Mutations in a minibinder against RimM

The target is the 16S rRNA processing protein RimM from a Bacteroidales bacterium.

Target sequence: MKVLKSWGASGEVVLSRPDEDPEDWKNQEPAFIEFDGLPVPFFFESVQEKGNRCIVKFEDIDTLAEAEELVGREVTFQNEEEESEDTLVGLQVRDSRTRRLVGEIVDFSDYGGNIVLTVETADGQEILLPFHEELVVNVHDEIITLDIPAGLN

Starting binder: PSKLEVLEVMFIFLNRWREARRRGDKEEIEYNRRILKSLIKYFKRLPPFYRMQAIRVKREVFN

Predicted structure:
């Protein structure tokens, strides 16, 4: 599906072929628009069917110039991929200070607001890392890079 | 795409914004900033881990 052109001066765009049921956007599912081959999420404000096309208003796309930036880009919807899995389990942990891989997250626990990761090292040991969201330095290629306090690695 | 894949995308554009800022490339700064706005909005609607990442990126880029 592609953004075909702008519509009006208020940020609407014409999509080439939407999902068959515009009622699906009522579930607050984002559309993903490609920028440099990477999926960037946008939320719908409104959708109006016009034959085999839709006129769409995306949130925060409010001017002709903003709508024109979207023209020609690929658009996809991801309605069925919400599988129940812990979002951190399976990531490799890298220590930002040493730049070494520590191991794979195999579990996490919340002890009264104190999140602890269970990380399995390459030699099969399990270590416990205290976790706070502010420790995250980067996420890339299923590696989470953490600013790990000295003495815990 | 999964939430983790979109999180990786946010960090990619954040790093591109940082590089553009170091170079003084005003067009690239604004381009990446607009994309980050959409990504921040997406993550702000998610559970605390993702939402905190959006808050931190917003503070750095839109402070």
């Amino acid at each position: 599906m592609k953004v075909l052109k702008s519509w009006g001066a208020s940020g609407e765009v014409v999509l080439s072929r939407p999902d068959e049921d515009p009622e699906d956007w009522k579930n607050q599912e984002p559309a993903f628009i490609e920028f440099d081959g990477l999926p960037v999420p946008f939320f719908f404000e409104s959708v109006q069917e016009k034959g085999n096309r839709c006129i769409v208003k995306f949130e925060d796309i409010d001017t002709l110039a903003e709508a024109e930036e979207l023209v020609g880009r690929e658009v996809t919807f991801q309605n069925e991929e919400e599988e129940s899995e812990d979002t951190l389990v399976g990531l490799q942990v890298r220590d930002s200070r040493t730049r070494r891989l520590v191991g794979e997250i195999v579990d996490f626990s919340d002890y009264g607001g104190n999140i602890v990761l269970t990380v399995e090292t390459a030699d099969g040991q399990e270590i416990l890392l205290p976790f706070h969201e502010e420790l995250v330095v980067n996420v890339h290629d299923e590696i989470i890079t953490l600013d790990i306090p000295a003495g815990l690695n | 795409p999964s939430k983790l894949e979109v999180l990786e995308v946010m960090f990619i554009f954040l790093n591109r914004w940082r590089e553009a800022r170091r170079r003084g490339d005003k067009e690239e700064i604004e381009y990446n900033r607009r994309i980050l706005k959409s990504l921040i909005k997406y993550f702000k609607r998610l559970p605390p881990f993702y939402r905190m990442q959006a808050i931190r990126v917003k503070r750095e880029v839109f402070n």

All structures and binding effects described here are computed predictions, not measurements.

The first mutant carries S38->R in the binder's second helix and is predicted to strengthen binding. The serine touches only the target's F42. Arginine keeps that contact, reaches V40 and I61, and hydrogen-bonds to the backbone of E59 and D60. Its length probably lets it lie along nonpolar groups while offering its charged tip to carbonyl oxygens. This mutant becomes the incumbent, the best design so far, on which further mutations are built and against which they are judged.

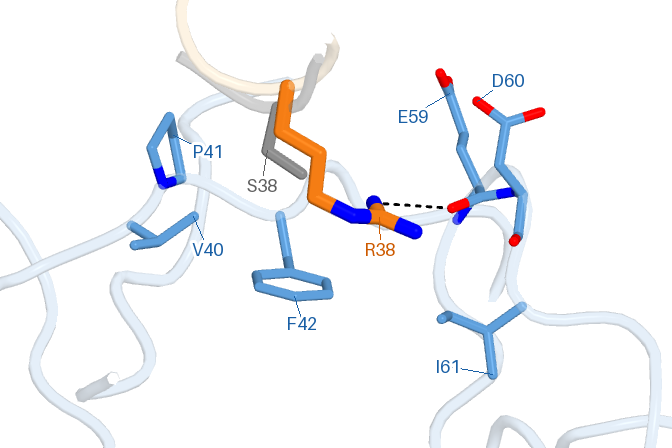
S38->R beside target V40, F42, E59, D60 and I61, with the old side chain in gray, the new one in orange and target residues in blue. Each close-up shows one of several predicted models, with close polar atoms joined by dashes; the text counts only contacts that most of the models share.

With L39->F in the second helix and M52->K in the third, predicted affinity is about the same. Phenylalanine adds the target's V40 to the leucine's contact with P41, while lysine rests against target E133 as methionine does. The extra nonpolar contact brings no evident net benefit, and neither mutation is kept.

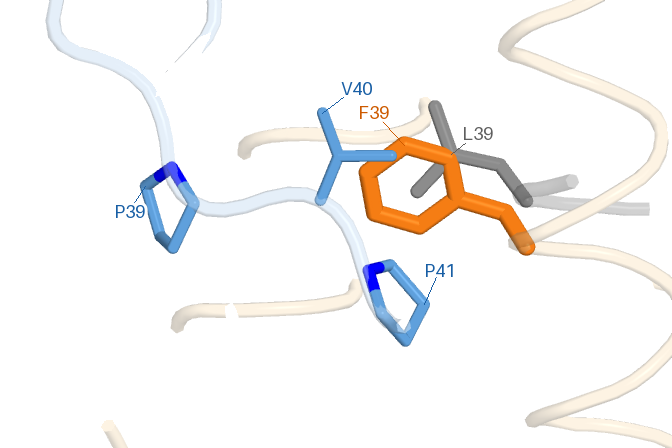
L39->F with target P39, V40 and P41.

K3->R and V9->W, both in the first helix, are together predicted to weaken binding greatly. Arginine forms a salt bridge with the target's D86, which the lysine already touches, and tryptophan meets the same target residues as valine, L38 and P39. The binder's P1 loses its contact with P39. The much larger tryptophan may fit poorly, but these modest contact changes do not explain so large a loss, and neither mutation is tested alone. The pair is discarded.

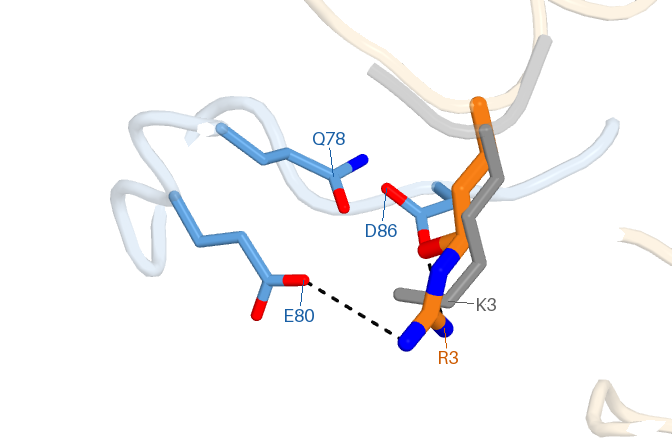
K3->R with target Q78, E80 and D86.

M52->K on its own leaves the modelled interaction essentially unchanged. This time the lysine forms a salt bridge with the target's E133, and the binder's K3 forms another with D86. Charge pairs on a protein surface often repay little more than the cost of displacing water, which may be the case here. The incumbent stands.

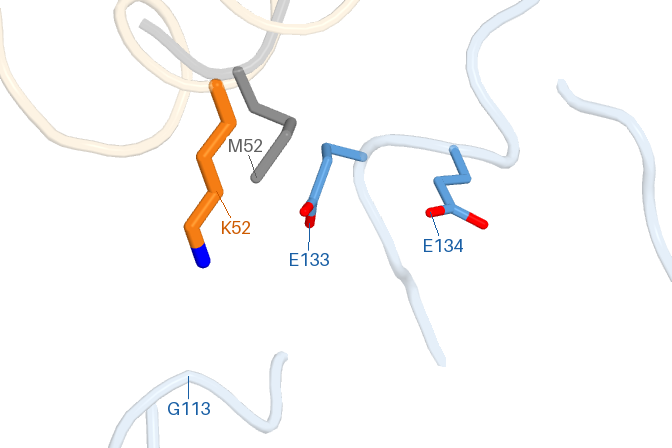
M52->K with target G113, E133 and E134.

The double mutation P48->R and F49->H, in the third helix, is expected neither to help nor to hurt. Proline only grazes the target's E133, and arginine finds no lasting partner. Histidine gives up the phenylalanine's contacts with target L88, F131 and E133 and merely brushes D86. Those aromatic contacts appear to contribute less than their extent suggests. Neither mutation is adopted.

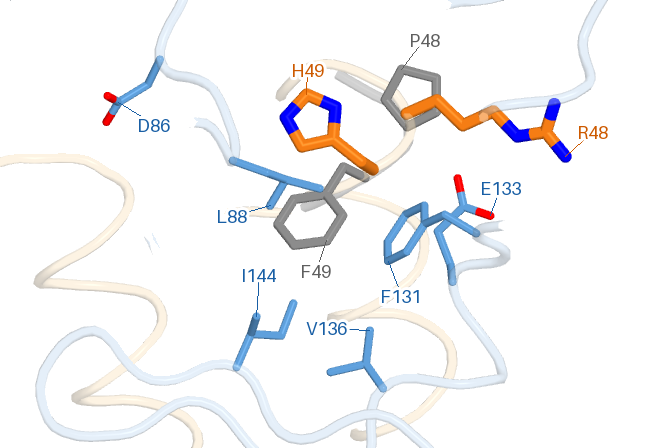
P48->R and F49->H with target D86, L88, F131, E133 and V136.

F49->L likewise makes little difference to predicted affinity. Leucine preserves the nonpolar character of the position but holds no consistent contact with the target, while the binder's K3 again pairs with target D86. Since two quite different replacements are tolerated, F49 is unlikely to be an anchor. It stays in the incumbent.

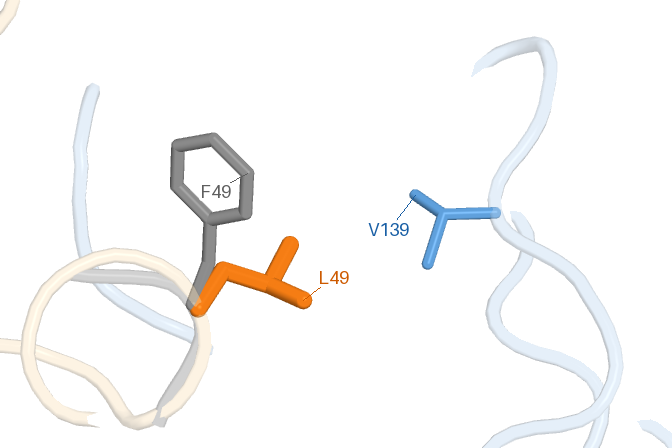
F49->L near target V139, with the old binder superimposed on the new pose.

For Q53->Y, further along the third helix, the predicted effect on binding is neutral. Glutamine hydrogen-bonds to the backbone of the target's E133 and touches V136. Tyrosine retains only the V136 contact, so the hydrogen bond seems dispensable and the ring offers no net gain. The mutation is not kept.

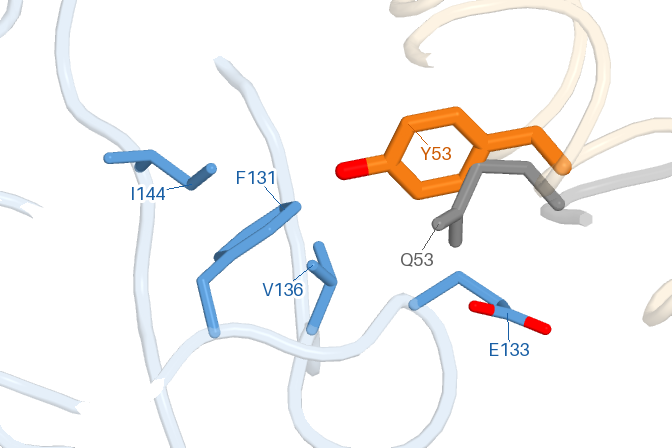
Q53->Y with target F131, E133, V136 and I144.

Q53->K also leaves predicted affinity about where it was, although the binder settles in a different position. Lysine leaves the target's E133 and V136 and only skims E142. In the first helix, the binder's L7 parts from target V139 and E8 from H140, while in the third F49 finds target T87. The contacts do not show why these changes balance, and the incumbent remains.

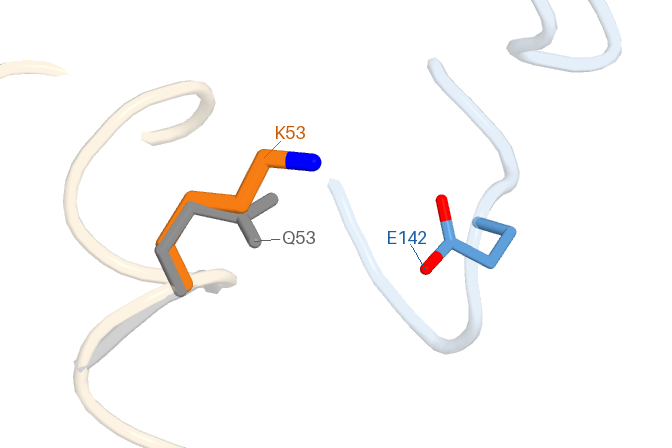
Q53->K near target E142, with the old binder superimposed on the new pose.

Reversing a charge in the first helix with E8->K has no clear effect on the modelled interaction. Glutamate hydrogen-bonds to the target's H140 but lies close to the similarly charged D141. Lysine still touches H140 and removes that repulsion, at the price of the hydrogen bond. The two effects may cancel, though several nonpolar contacts elsewhere also rearrange. E8 is retained.

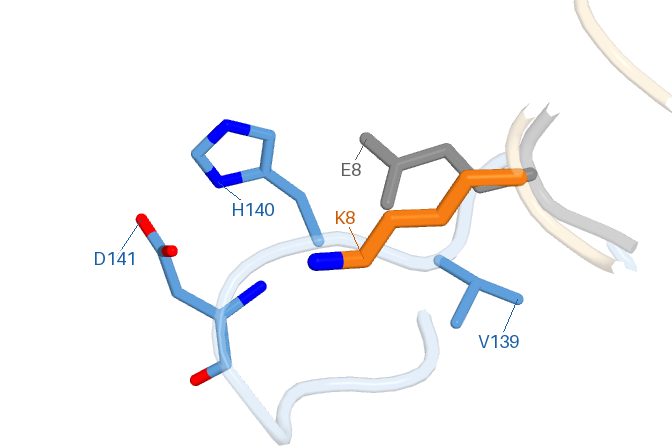
E8->K with target V139, H140 and D141.

Q53->L is predicted to strengthen binding. Leucine gives up the hydrogen bond to the target's E133 backbone and keeps the contact with V136. The first helix adjusts too: the binder's L4 reaches target E142, E8 trades its hydrogen bond with H140 for one to the E142 backbone, and N15 bonds to target N138. Tyrosine also touches V136 without benefit, so the gain may reflect leucine's compact shape, its preference for helices, or these more distant adjustments. L53 joins R38 in the new incumbent.

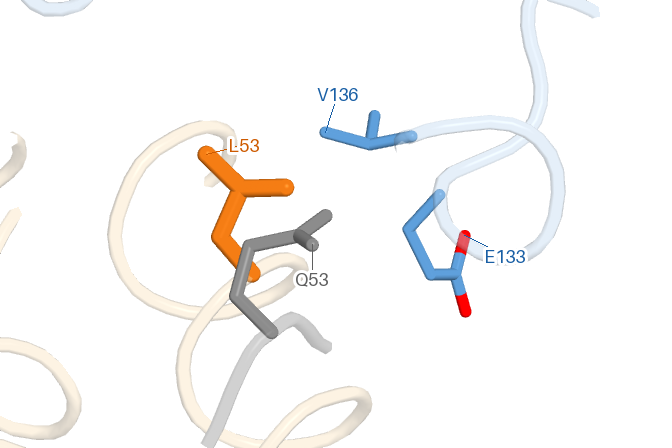
Q53->L with target E133 and V136.

When F49->M is combined with Y50->I, the modelled interaction gets weaker. Methionine keeps the phenylalanine's contact with the target's L88 and reaches F108 and I115, but loses F131 and a backbone hydrogen bond to D86. Isoleucine lies against target D86 and T87, where tyrosine only lightly meets E85 and D86. Earlier tolerance at position 49 casts some suspicion on the isoleucine, whose branched side chain is less suited to a helix, but the two effects cannot be separated. Both mutations are dropped.

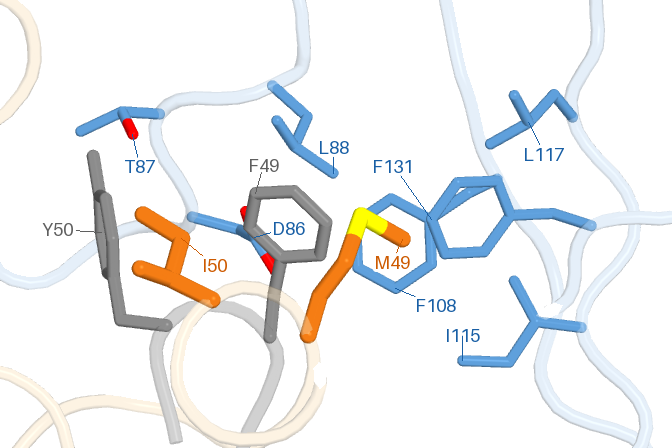
F49->M and Y50->I with target D86, T87, L88, F108, I115 and F131.

Y42->F, in the second helix, is expected to leave binding much as it is. Removing the hydroxyl costs a hydrogen bond to the target's Q78, but the ring stays among P30, F32, P41 and F43. Whatever this position contributes therefore seems to come from the ring, which suits a patch of prolines and aromatic residues. The incumbent keeps its tyrosine.

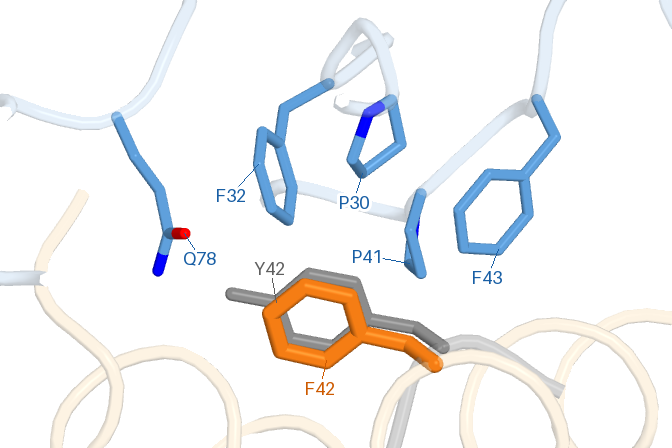
Y42->F with target P30, F32, P41, F43 and Q78.

With F13->I in the first helix, predicted affinity holds roughly steady. Phenylalanine touches the target's L38 and V40, whereas the smaller isoleucine reaches only L38. A nonpolar side chain against L38 appears to be sufficient here. The mutation is not carried forward.

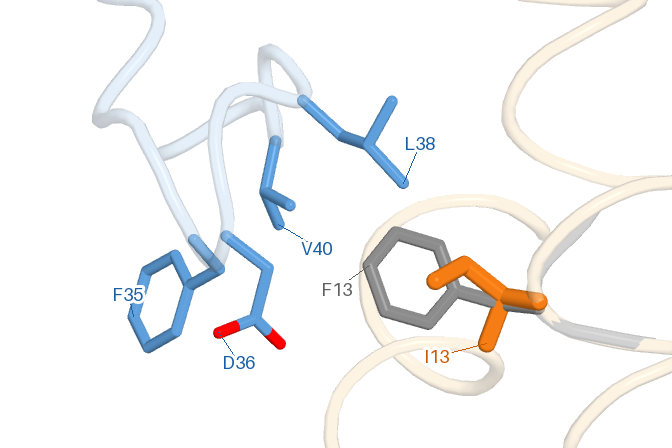
F13->I with target F35, D36, L38 and V40.

R45->L, at the end of the second helix, together with M52->K gives a higher predicted affinity. Leucine keeps the arginine's contact with the target's F43 and forfeits its salt bridge with E59. Lysine touches only target E133, where methionine also reaches I115 and F131. Nearby, the binder's F49 gains E133 and V136, while L53 leaves V136. Because M52->K alone was neutral in an earlier incumbent, R45->L is the likelier cause, perhaps because leucine covers an aromatic ring without bringing a charge beside it. It is not tested alone, however, and both mutations enter the incumbent.

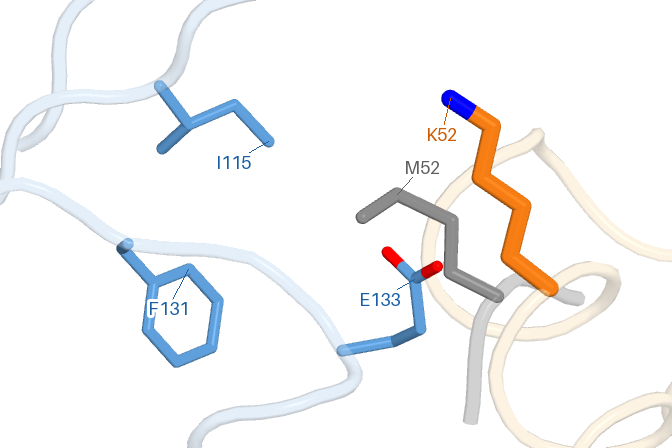
M52->K with target I115, F131 and E133.

K52->L produces no appreciable change in predicted binding. Leucine sits against the target's E133 just as lysine does. Around it, the binder's F49 lets go of E133 and V136 and makes a backbone hydrogen bond to target D86. Methionine, lysine and leucine all seem acceptable at position 52, which argues against a need for positive charge there. K52 stays.

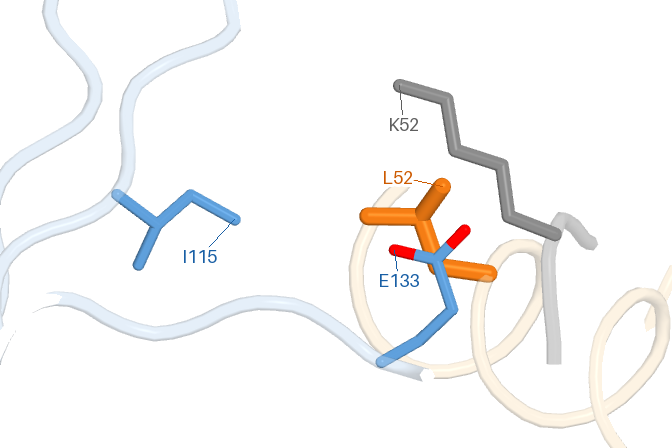
K52->L with target I115 and E133.

F11->L, in the first helix, is expected to hurt. Phenylalanine spans the target's V136, V137, N138 and V139, while leucine reaches only N138 and V139. The binder's N15 also loses its hydrogen bond to N138, and E8 exchanges its bonds to the backbone of target D141 and E142 for one to H140. The broad ring probably both covers this stretch and holds the neighboring polar groups in register. F11 is retained.

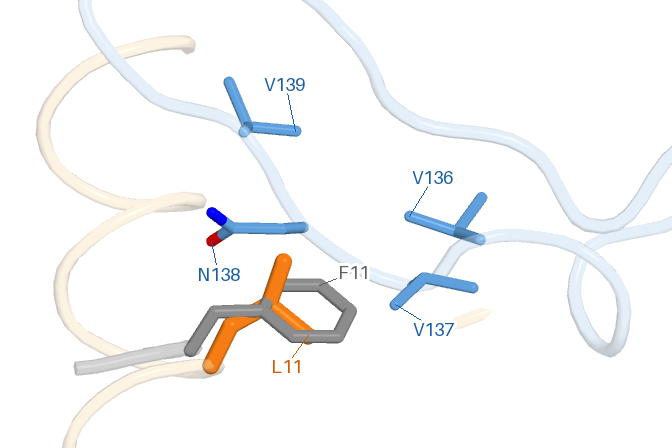
F11->L with target V136, V137, N138 and V139.

Predicted affinity is lower with L7->T and R38->N. Threonine in the first helix still touches the target's V139, though it is smaller and more polar than leucine. Asparagine touches target F42 and hydrogen-bonds to the P41 backbone, but no longer reaches V40, I61 or the backbone of E59 and D60. This undoes the contacts gained with S38->R and plausibly accounts for some of the loss, although the threonine may share in it. The incumbent is unchanged.

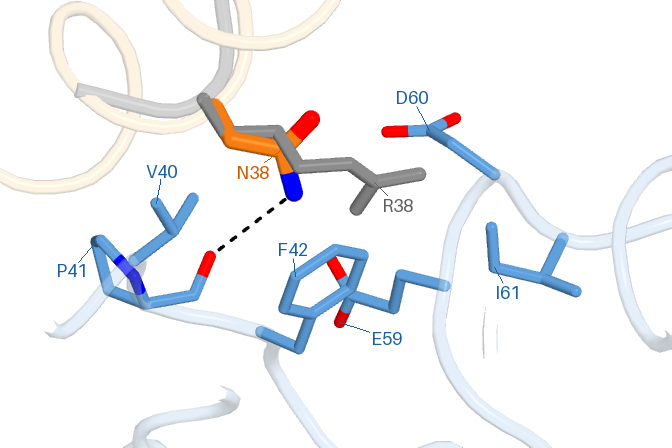
R38->N with target V40, P41, F42, E59, D60 and I61.

R34->Q with Y42->K, both in the second helix, is predicted to weaken binding severely. No reliable bound arrangement emerges, so the new contacts cannot be described. In the incumbent, R34 forms a salt bridge with the target's E69, and Y42 lies against P30, F32, P41, F43 and Q78. Replacing that ring with a charged chain is a plausible cause, given that phenylalanine is tolerated, but loss of the salt bridge may matter as well. Neither mutation is kept.

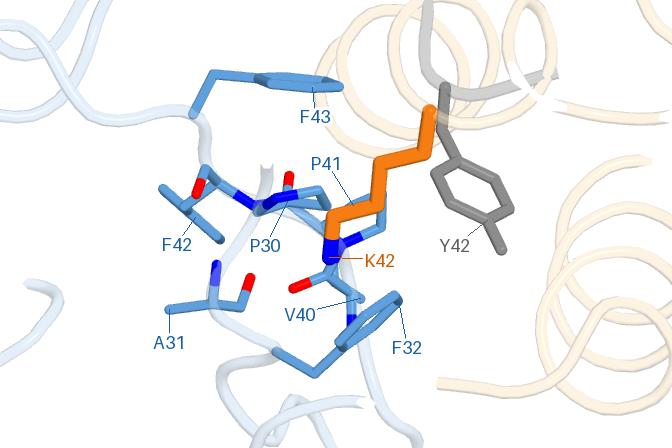
Y42->K with target P30, F32, V40, P41 and F43, the mutant superimposed on the incumbent's pose.

The best design overall carries S38->R, R45->L, M52->K and Q53->L. Its interface is modelled with confidence, and it is predicted to bind far more strongly than the starting design.

Final binder: PSKLEVLEVMFIFLNRWREARRRGDKEEIEYNRRILKRLIKYFKLLPPFYRKLAIRVKREVFN

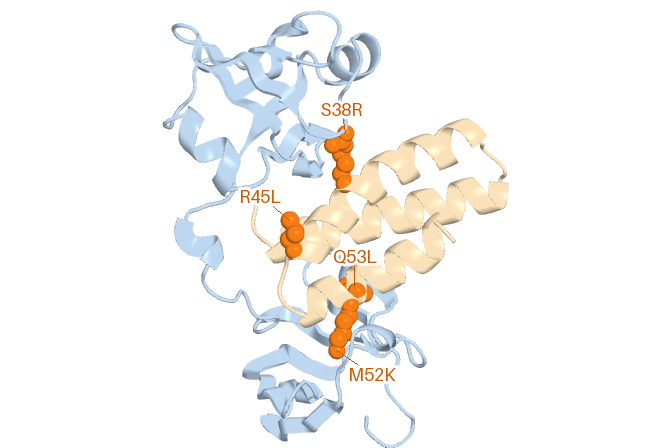
The final complex, with the target in pale blue, the binder in pale orange and the side chains that differ from the start as orange spheres.

The predictions favor a binder that covers two largely nonpolar regions of RimM. At the first, around target F32, P41, F42 and F43, they favor a long arginine at binder position 38 that reaches the backbone of E59 and D60, an aromatic ring at 42 with or without a hydroxyl, and probably leucine at 45. At the second, target V136 to V139, they favor phenylalanine over leucine at binder position 11. Leucine is preferred at 53, though its contact with V136 does not persist in the final model. Binder positions 8, 13, 49 and 52 tolerate the single replacements tried, and an added salt bridge is no guarantee of higher predicted affinity.

The predictions argue against shrinking F11. On the less certain evidence of paired mutations, they also argue against a bulky residue at binder position 9, isoleucine at 50, short polar residues at 7 and 38, a charge in place of the ring at 42, and removal of the R34 salt bridge to the target's E69.